The starting design is a nanobody for which modelling finds no settled position on its target, a DUF4864 domain-containing protein from Rhodobacterales. Every structure and outcome here is computed, with nothing measured in a laboratory.

Target: MTRFLSFLVVIFLLALPARADDAARQVISDQLDAFQQDDFDTAFTHASPMIQGIFGSSERFGQMVRNGYPMVWRPAEVEFLGERDEGDALMQDVLIRGADGVYHELEYEMIQGPGGWKINGVRVKRTGEGLA

Starting nanobody: QVQLQESGGGLVQAGGSLRLSCAASGRTSSIPYAGWFRQAPGKEREFVAAVNLNGDSTYYADSVKGRFTISRDNAKNTVFLQMNSLKPEDTAVYYCAGEEGPNWWLSPRGFDYWGKGTQVTVSS

Here is the predicted structure of the unmutated complex.
């Protein structure tokens, strides 16, 4: 008998003491705030040079987010979960409740360059998994 | 287990063309996003191109737009990179990559499977 882990989503249990990763979490929050205001120019500045090159413009980047990831475009609730230091990147897990009330767990790849922390990738891990 | 195997690399004169292939084998029958990355000596691995499962969304690095075309044949579990108008700066090891889950940023860490690479050398 296999259970998906009975979880309580997770938010509170991984609230870690703040350190250098506070700056990385602030970058994620700033980008989500910019999406809330449809300020795709500002949101795009938080993306890494590689991501900026892939999408080419804030307009194309914004279209991808609005069309494919409405929970990132209009987050209703955002909670930072655990993170992992991978040496060349900080992987930050984030729980986002979309405007439709559905919870998503996302993994942000954060890199640090001369201009500070940048978002180098975001993947959706699961929707609703881990609920008890 | 999914394995990716690149082929089609080699030496070509500037202005010439090559076609890279990436065959997928193993457990999964489909890869939602597949892509190509390249790495020149002394440089970081960089994005070249990506394509979604249906082939209707393609992405290209600025340095290759208009010269390279990515495509896929899902019946053969194969992804292709047609490289035209090759330049000496295209010289690199080219890596095929594939992802198992949703990845909307196309970062290297979003790709779960990587080939061993194939050398492309463009002579002047």
């Amino acid at each position: 008998m296999t259970r998906f882990l009975s979880f309580l989503v997770v938010i509170f249990l991984l609230a870690l003491p703040a350190r250098a990763d506070d700056a990385a979490r602030q970058v994620i929050s700033d980008q989500l705030d910019a999406f809330q205001q449809d300020d795709f120019d500002t949101a795009f500045t938080h993306a890494s040079p590689m991501i900026q090159g892939i999408f080419g413009s804030s307009e194309r980047f914004g279209q991808m987010v609005r069309n494919g990831y409405p929970m990132v475009w209009r987050p209703a609730e955002v909670e930072f979960l655990g993170e992992r230091d991978e040496g060349d990147a900080l992987m930050q897990d984030v729980l986002i409740r979309g405007a439709d009330g559905v919870y998503h767990e996302l993994e942000y790849e954060m890199i640090q360059g001369p201009g500070g922390w940048k978002i180098n990738g975001v993947r959706v891990k699961r929707t609703g998994e881990g609920l008890a | 287990q999914v394995q990716l195997q690149e082929s089609g690399g080699g030496l070509v004169q500037a202005g010439g063309s090559l076609r890279l292939s990436c065959a997928a084998s193993g457990r999964t029958s489909s890869i939602p996003y597949a892509g190509w990355f390249r790495q020149a000596p002394g440089k970081e691995r960089e994005f070249v191109a990506a394509v979604n499962l249906n082939g209707d969304s393609t992405y290209y690095a600025d340095s290759v737009k208009g010269r390279f075309t990515i495509s896929r044949d899902n019946a053969k579990n194969t992804v292709f990179l047609q490289m035209n108008s090759l330049k000496p700066e295209d010289t690199a090891v080219y890596y095929c990559a594939g992802e198992e889950g949703p990845n909307w940023w196309l970062s290297p860490r979003g790709f779960d499977y990587w080939g061993k690479g194939t050398q492309v050398t463009v002579s002047s």

Numbering runs sequentially along each chain, and residues are the binder's unless assigned to the target. The baseline is the best design so far.

Trial 1. What happens with P102K and W105A, two CDR3 positions with no defined contacts yet?

Prediction: The pair is computed to be unfavorable. The binder still has no settled position, so contacts cannot explain why.

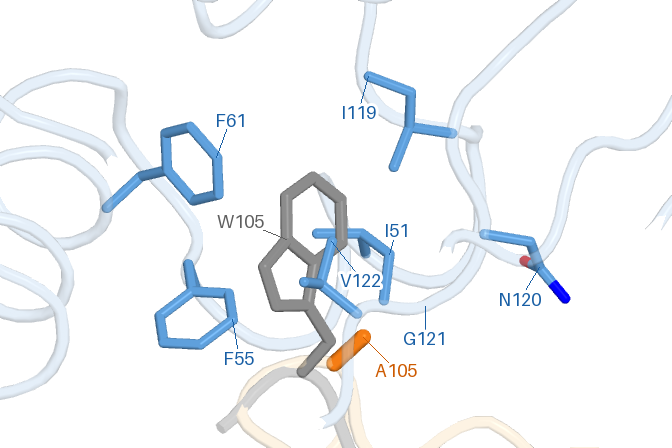
W105A near target I51, F55 and F61, with old side chains gray, new ones orange and target residues blue. Only one of the repeated predictions is pictured each time, with dashes for its possible hydrogen bonds; the text follows the consensus of the predictions, so the two can differ.

Trial 2. How about A34V in CDR1, with L106F and R109H in CDR3, again without known contacts?

Prediction: The modelled interface improves greatly, and all three enter the baseline. F106 rests against the target's helical I51, I54 and F55, H109 grazes target D88, M91 and E109, and V34 makes no lasting contact. An aromatic ring on a hydrophobic patch is a plausible anchor, though the credit cannot be divided.

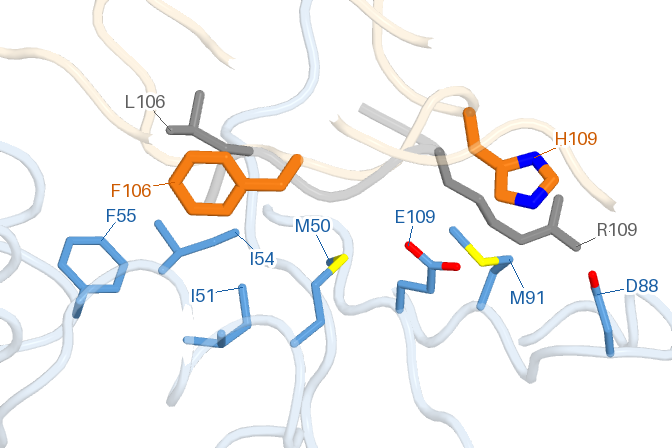
R109H and L106F with target I51, I54, F55, D88, M91 and E109.

Trial 3. In CDR3, S107 hydrogen-bonds to target E109, and D112 forms a salt bridge with target R126. What do S107K and D112E do?

Prediction: They are predicted to destabilize the complex severely. K107 pairs with target E109 and reaches target M50, I51 and N120, but E112 loses its partner and the binder shifts. The longer side chains may not fit the earlier arrangement.

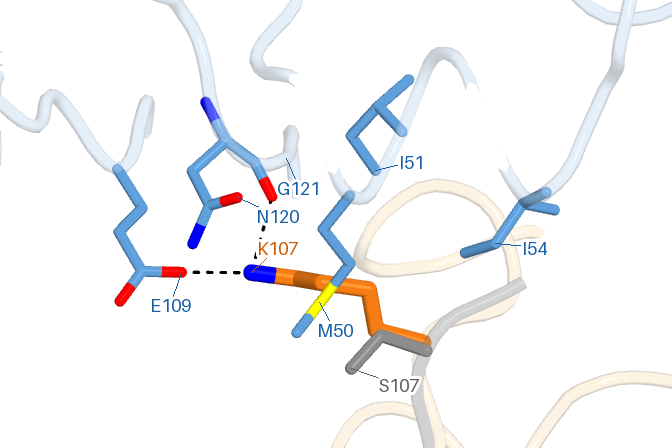
S107K near target M50, I51, E109 and N120, with the old binder laid onto the new pose.

Trial 4. P102 only brushes target Y69, while D112 holds its salt bridge. What follows from P102R and D112I?

Prediction: A much weaker binder is expected, with no reliable placement. Isoleucine cannot form the salt bridge, and losing proline may loosen the loop; either could contribute.

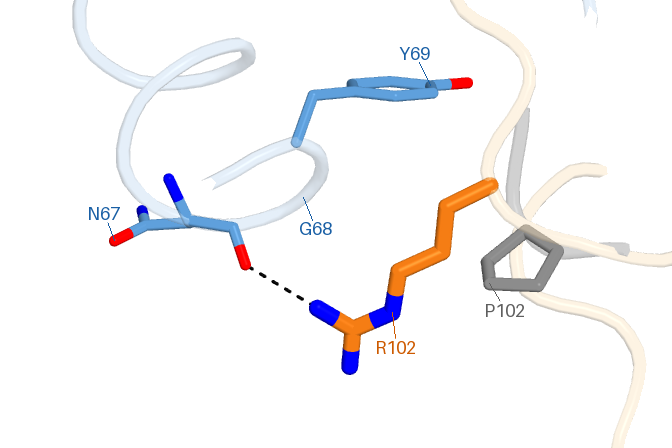
P102R near target N67, G68 and Y69.

Trial 5. F106 lies on the helical patch, and S107 bonds to target E109. How do F106A and S107I fare?

Prediction: The modelled interface deteriorates sharply, and the binder loses its defined position. Removing both the ring and the hydroxyl probably sacrifices hydrophobic packing and a hydrogen bond together.

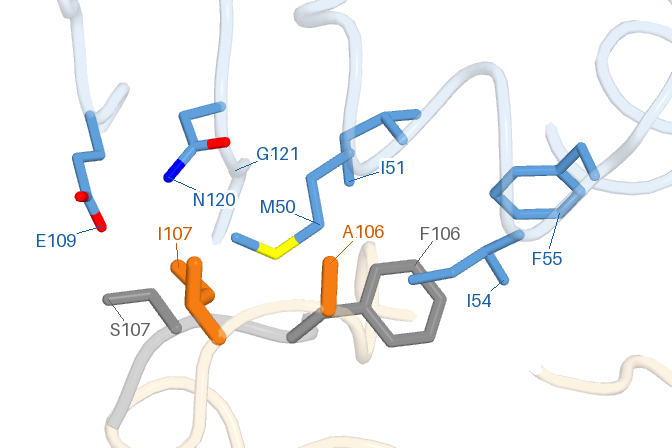
F106A and S107I near target I51, I54, F55 and E109.

Trial 6. In CDR3, N103 lies against target R123, and W105 covers target M91, E109 and G121 through R123. What comes of N103S and W105A?

Prediction: The pair is predicted to be highly beneficial and joins the baseline. A105 just skims target G121 and V122. S103 still meets target R123, and its backbone bonds to target Y69. P102 also settles against that tyrosine, and E99 gains a salt bridge with target R123. Smaller side chains may let the loop sit closer. W105A was also in the unfavorable first trial, so its value probably depends on the surrounding sequence.

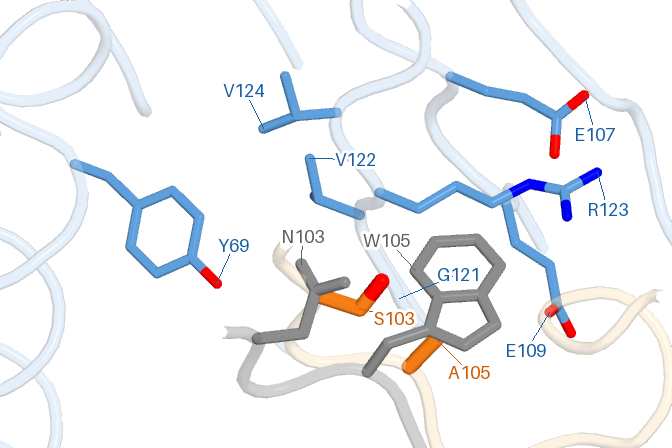
W105A and N103S with target Y69, G121, V122 and R123.

Trial 7. S103 and A105 sit as just described, and H109 now contacts target E86, D88, M91 and E109, hydrogen-bonding to D88. What of S103N, A105L and H109R?

Prediction: The changes are predicted to be deleterious. N103 keeps the same contacts, L105 meets target E109, G121 and R123, and R109 forms salt bridges with target D88 and E109. However, E99 loses its salt bridge and P102 its backbone bond to target V124, suggesting that added bulk displaces the loop.

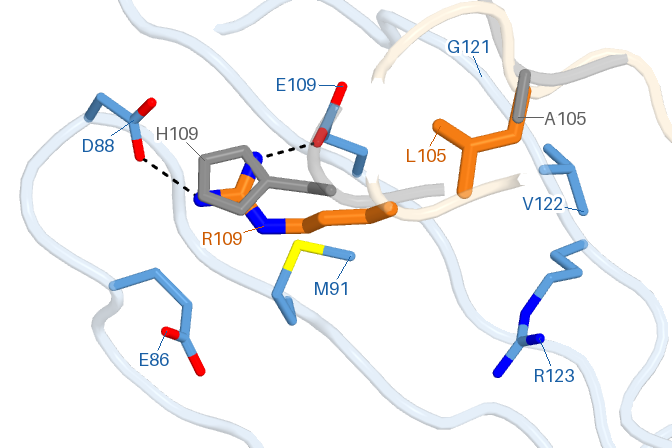
H109R and A105L with target D88, E109, G121 and R123.

Trial 8. N54 in CDR2 has no lasting contact, while E99 in CDR3 pairs with target R123. Where do N54I and E99N lead?

Prediction: A stronger binder is expected, and both are carried forward. Binder I54 stays off the target and N99 only grazes target R123, but the backbone of G110 now bonds to that arginine. The salt bridge at 99 seems dispensable, though neither change is tested alone.

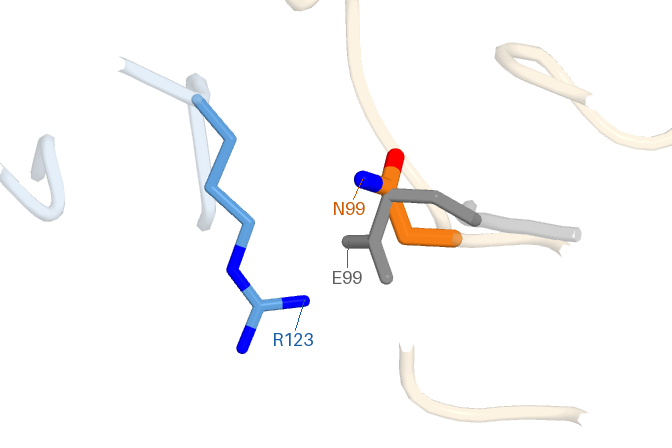
E99N beside target R123.

Trial 9. With N99 and G110 both meeting target R123, what is the effect of N99R and G110T?

Prediction: They are computed to be strongly unfavorable. R99 makes no stable contact, T110 leans on target R123 without the backbone bond, and H109 loses its hydrogen bond to target D88. Like charges may repel, and threonine may resist a backbone shape that glycine allows.

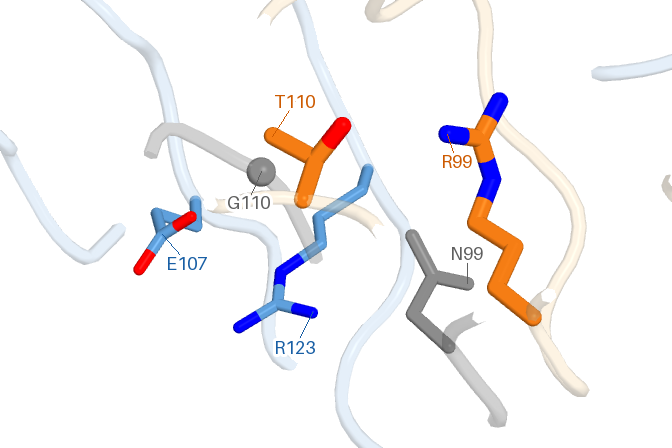
G110T and N99R near target E107 and R123.

Trial 10. P102 contacts target Y69 and V124, S103 target Y69 and R123, and F106 the helical patch, including target M50. What about P102W, S103F and F106M?

Prediction: The changes are predicted to destabilize the complex greatly, leaving no dependable placement. Two new rings may crowd the loop, while flexible methionine may fill the patch less well than phenylalanine.

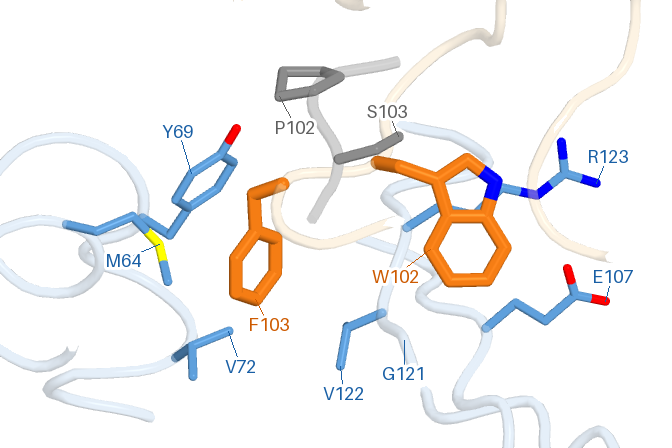
S103F and P102W near target M64, Y69 and R123.

Trial 11. S57 in CDR2 has no regular partner, and G101 in CDR3 brushes target V124. How do S57T and G101Y compare?

Prediction: The modelled interface deteriorates. T57 remains unengaged and Y101 lies along target V124, K125 and R126, but framework D62 and K65 lose contacts with target G53 and I54. Gains at one edge may cost packing at the other.

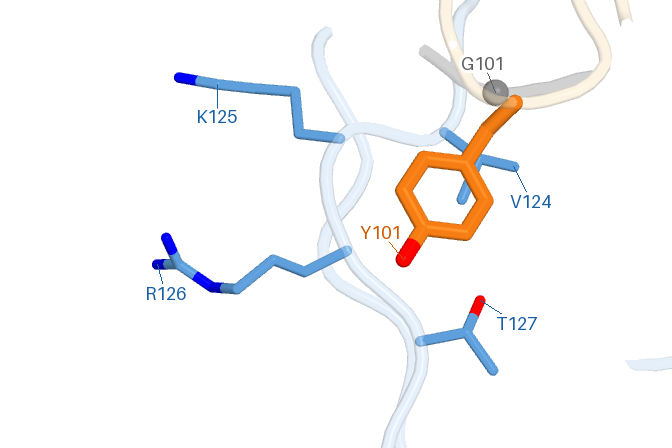
G101Y with target V124, K125 and R126.

Trial 12. Suppose G101Y, beside target V124, comes with S29D, at a CDR1 position without lasting contacts?

Prediction: A weaker binder is expected. D29 finds no partner, and Y101 spans target V124 through T127. P102 and G110 lose their backbone bonds to the target, perhaps because the ring shifts the loop.

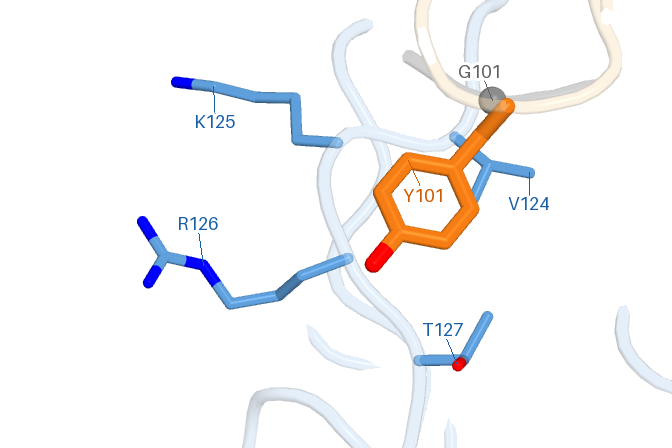
G101Y along target V124 through T127.

Trial 13. And if G101Y accompanies P108T, at a CDR3 position that makes no stable contact?

Prediction: This pair is predicted to be deleterious. Y101 meets target R123 through K125, T108 stays free, and N52 gains a hydrogen bond to target Y69. The contacts do not explain the decline.

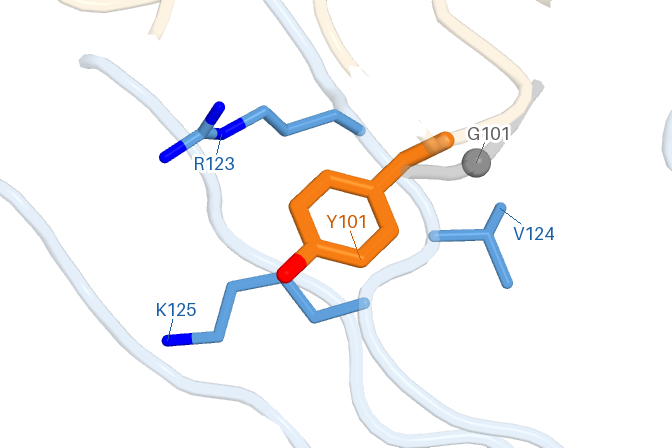
G101Y with target R123, V124 and K125.

Trial 14. Y33 in CDR1 is unengaged, G101 grazes target V124, and P102 touches target Y69 and bonds to V124 backbone to backbone. What do Y33K, G101Y and P102K bring?

Prediction: The set is predicted to be neutral, and the baseline stays. K33 makes no lasting contact, and Y101 meets target R123 and K125. K102 keeps the backbone bond and adds a hydrogen bond to target G68, while K65 releases target I54. Gains and losses may cancel, and proline is evidently not essential at 102.

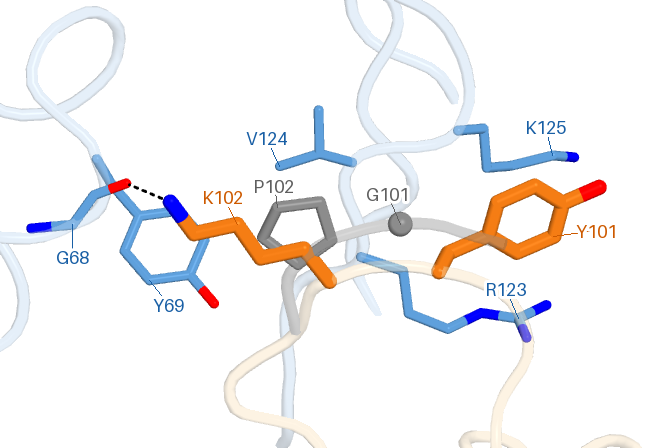
P102K and G101Y with target G68, Y69, R123, V124 and K125.

Trial 15. G101 skims target V124, and H109 hydrogen-bonds to target D88. What results from G101R and H109R?

Prediction: The pair is computed to be unfavorable. R101 runs along target V124 through R126, and R109 forms salt bridges with target E86 and D88, but D62 and K65 lose packing on the helix. As in trial 7, the new salt bridges may not repay contacts lost elsewhere.

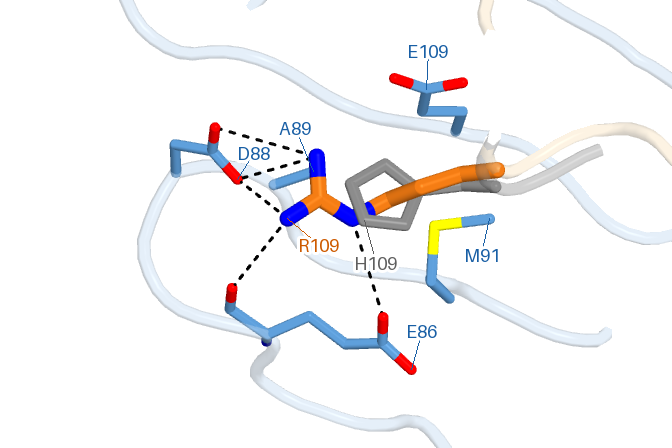
H109R with target E86, D88, A89 and M91.

The best design comes from trial 8. It carries A34V, N54I, E99N, N103S, W105A, L106F and R109H, and is expected to be a far stronger binder than the start.

Final nanobody: QVQLQESGGGLVQAGGSLRLSCAASGRTSSIPYVGWFRQAPGKEREFVAAVNLIGDSTYYADSVKGRFTISRDNAKNTVFLQMNSLKPEDTAVYYCAGNEGPSWAFSPHGFDYWGKGTQVTVSS

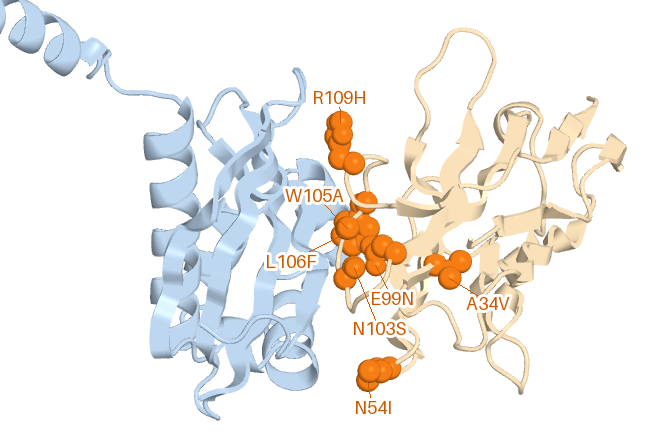
The final complex, with the target pale blue, the binder pale orange and side chains that differ from the start as orange spheres.

For this target, the predictions favor a CDR3 that combines aromatic packing with backbone hydrogen bonds. F106 covers target M50, I51, I54 and F55, while W104 rests on target F61, M64, Y69 and V122. The backbones of P102 and W104 pair with target V124 and V122. Outside CDR3, F47, Y59, D62 and K65 contact the helix around target I54.

Around this core, the predictions favor small residues at 103 and 105, and glycine at 101 and 110. They also favor modest polar partners: S107 for target E109, H109 for target D88, and D112, which now pairs with target R123. They disfavor sets of changes that remove the ring at 106, enlarge 103, replace D112 or put arginine at 109. Added contacts and salt bridges bring no predicted gain when the existing backbone bonds or helix packing give way.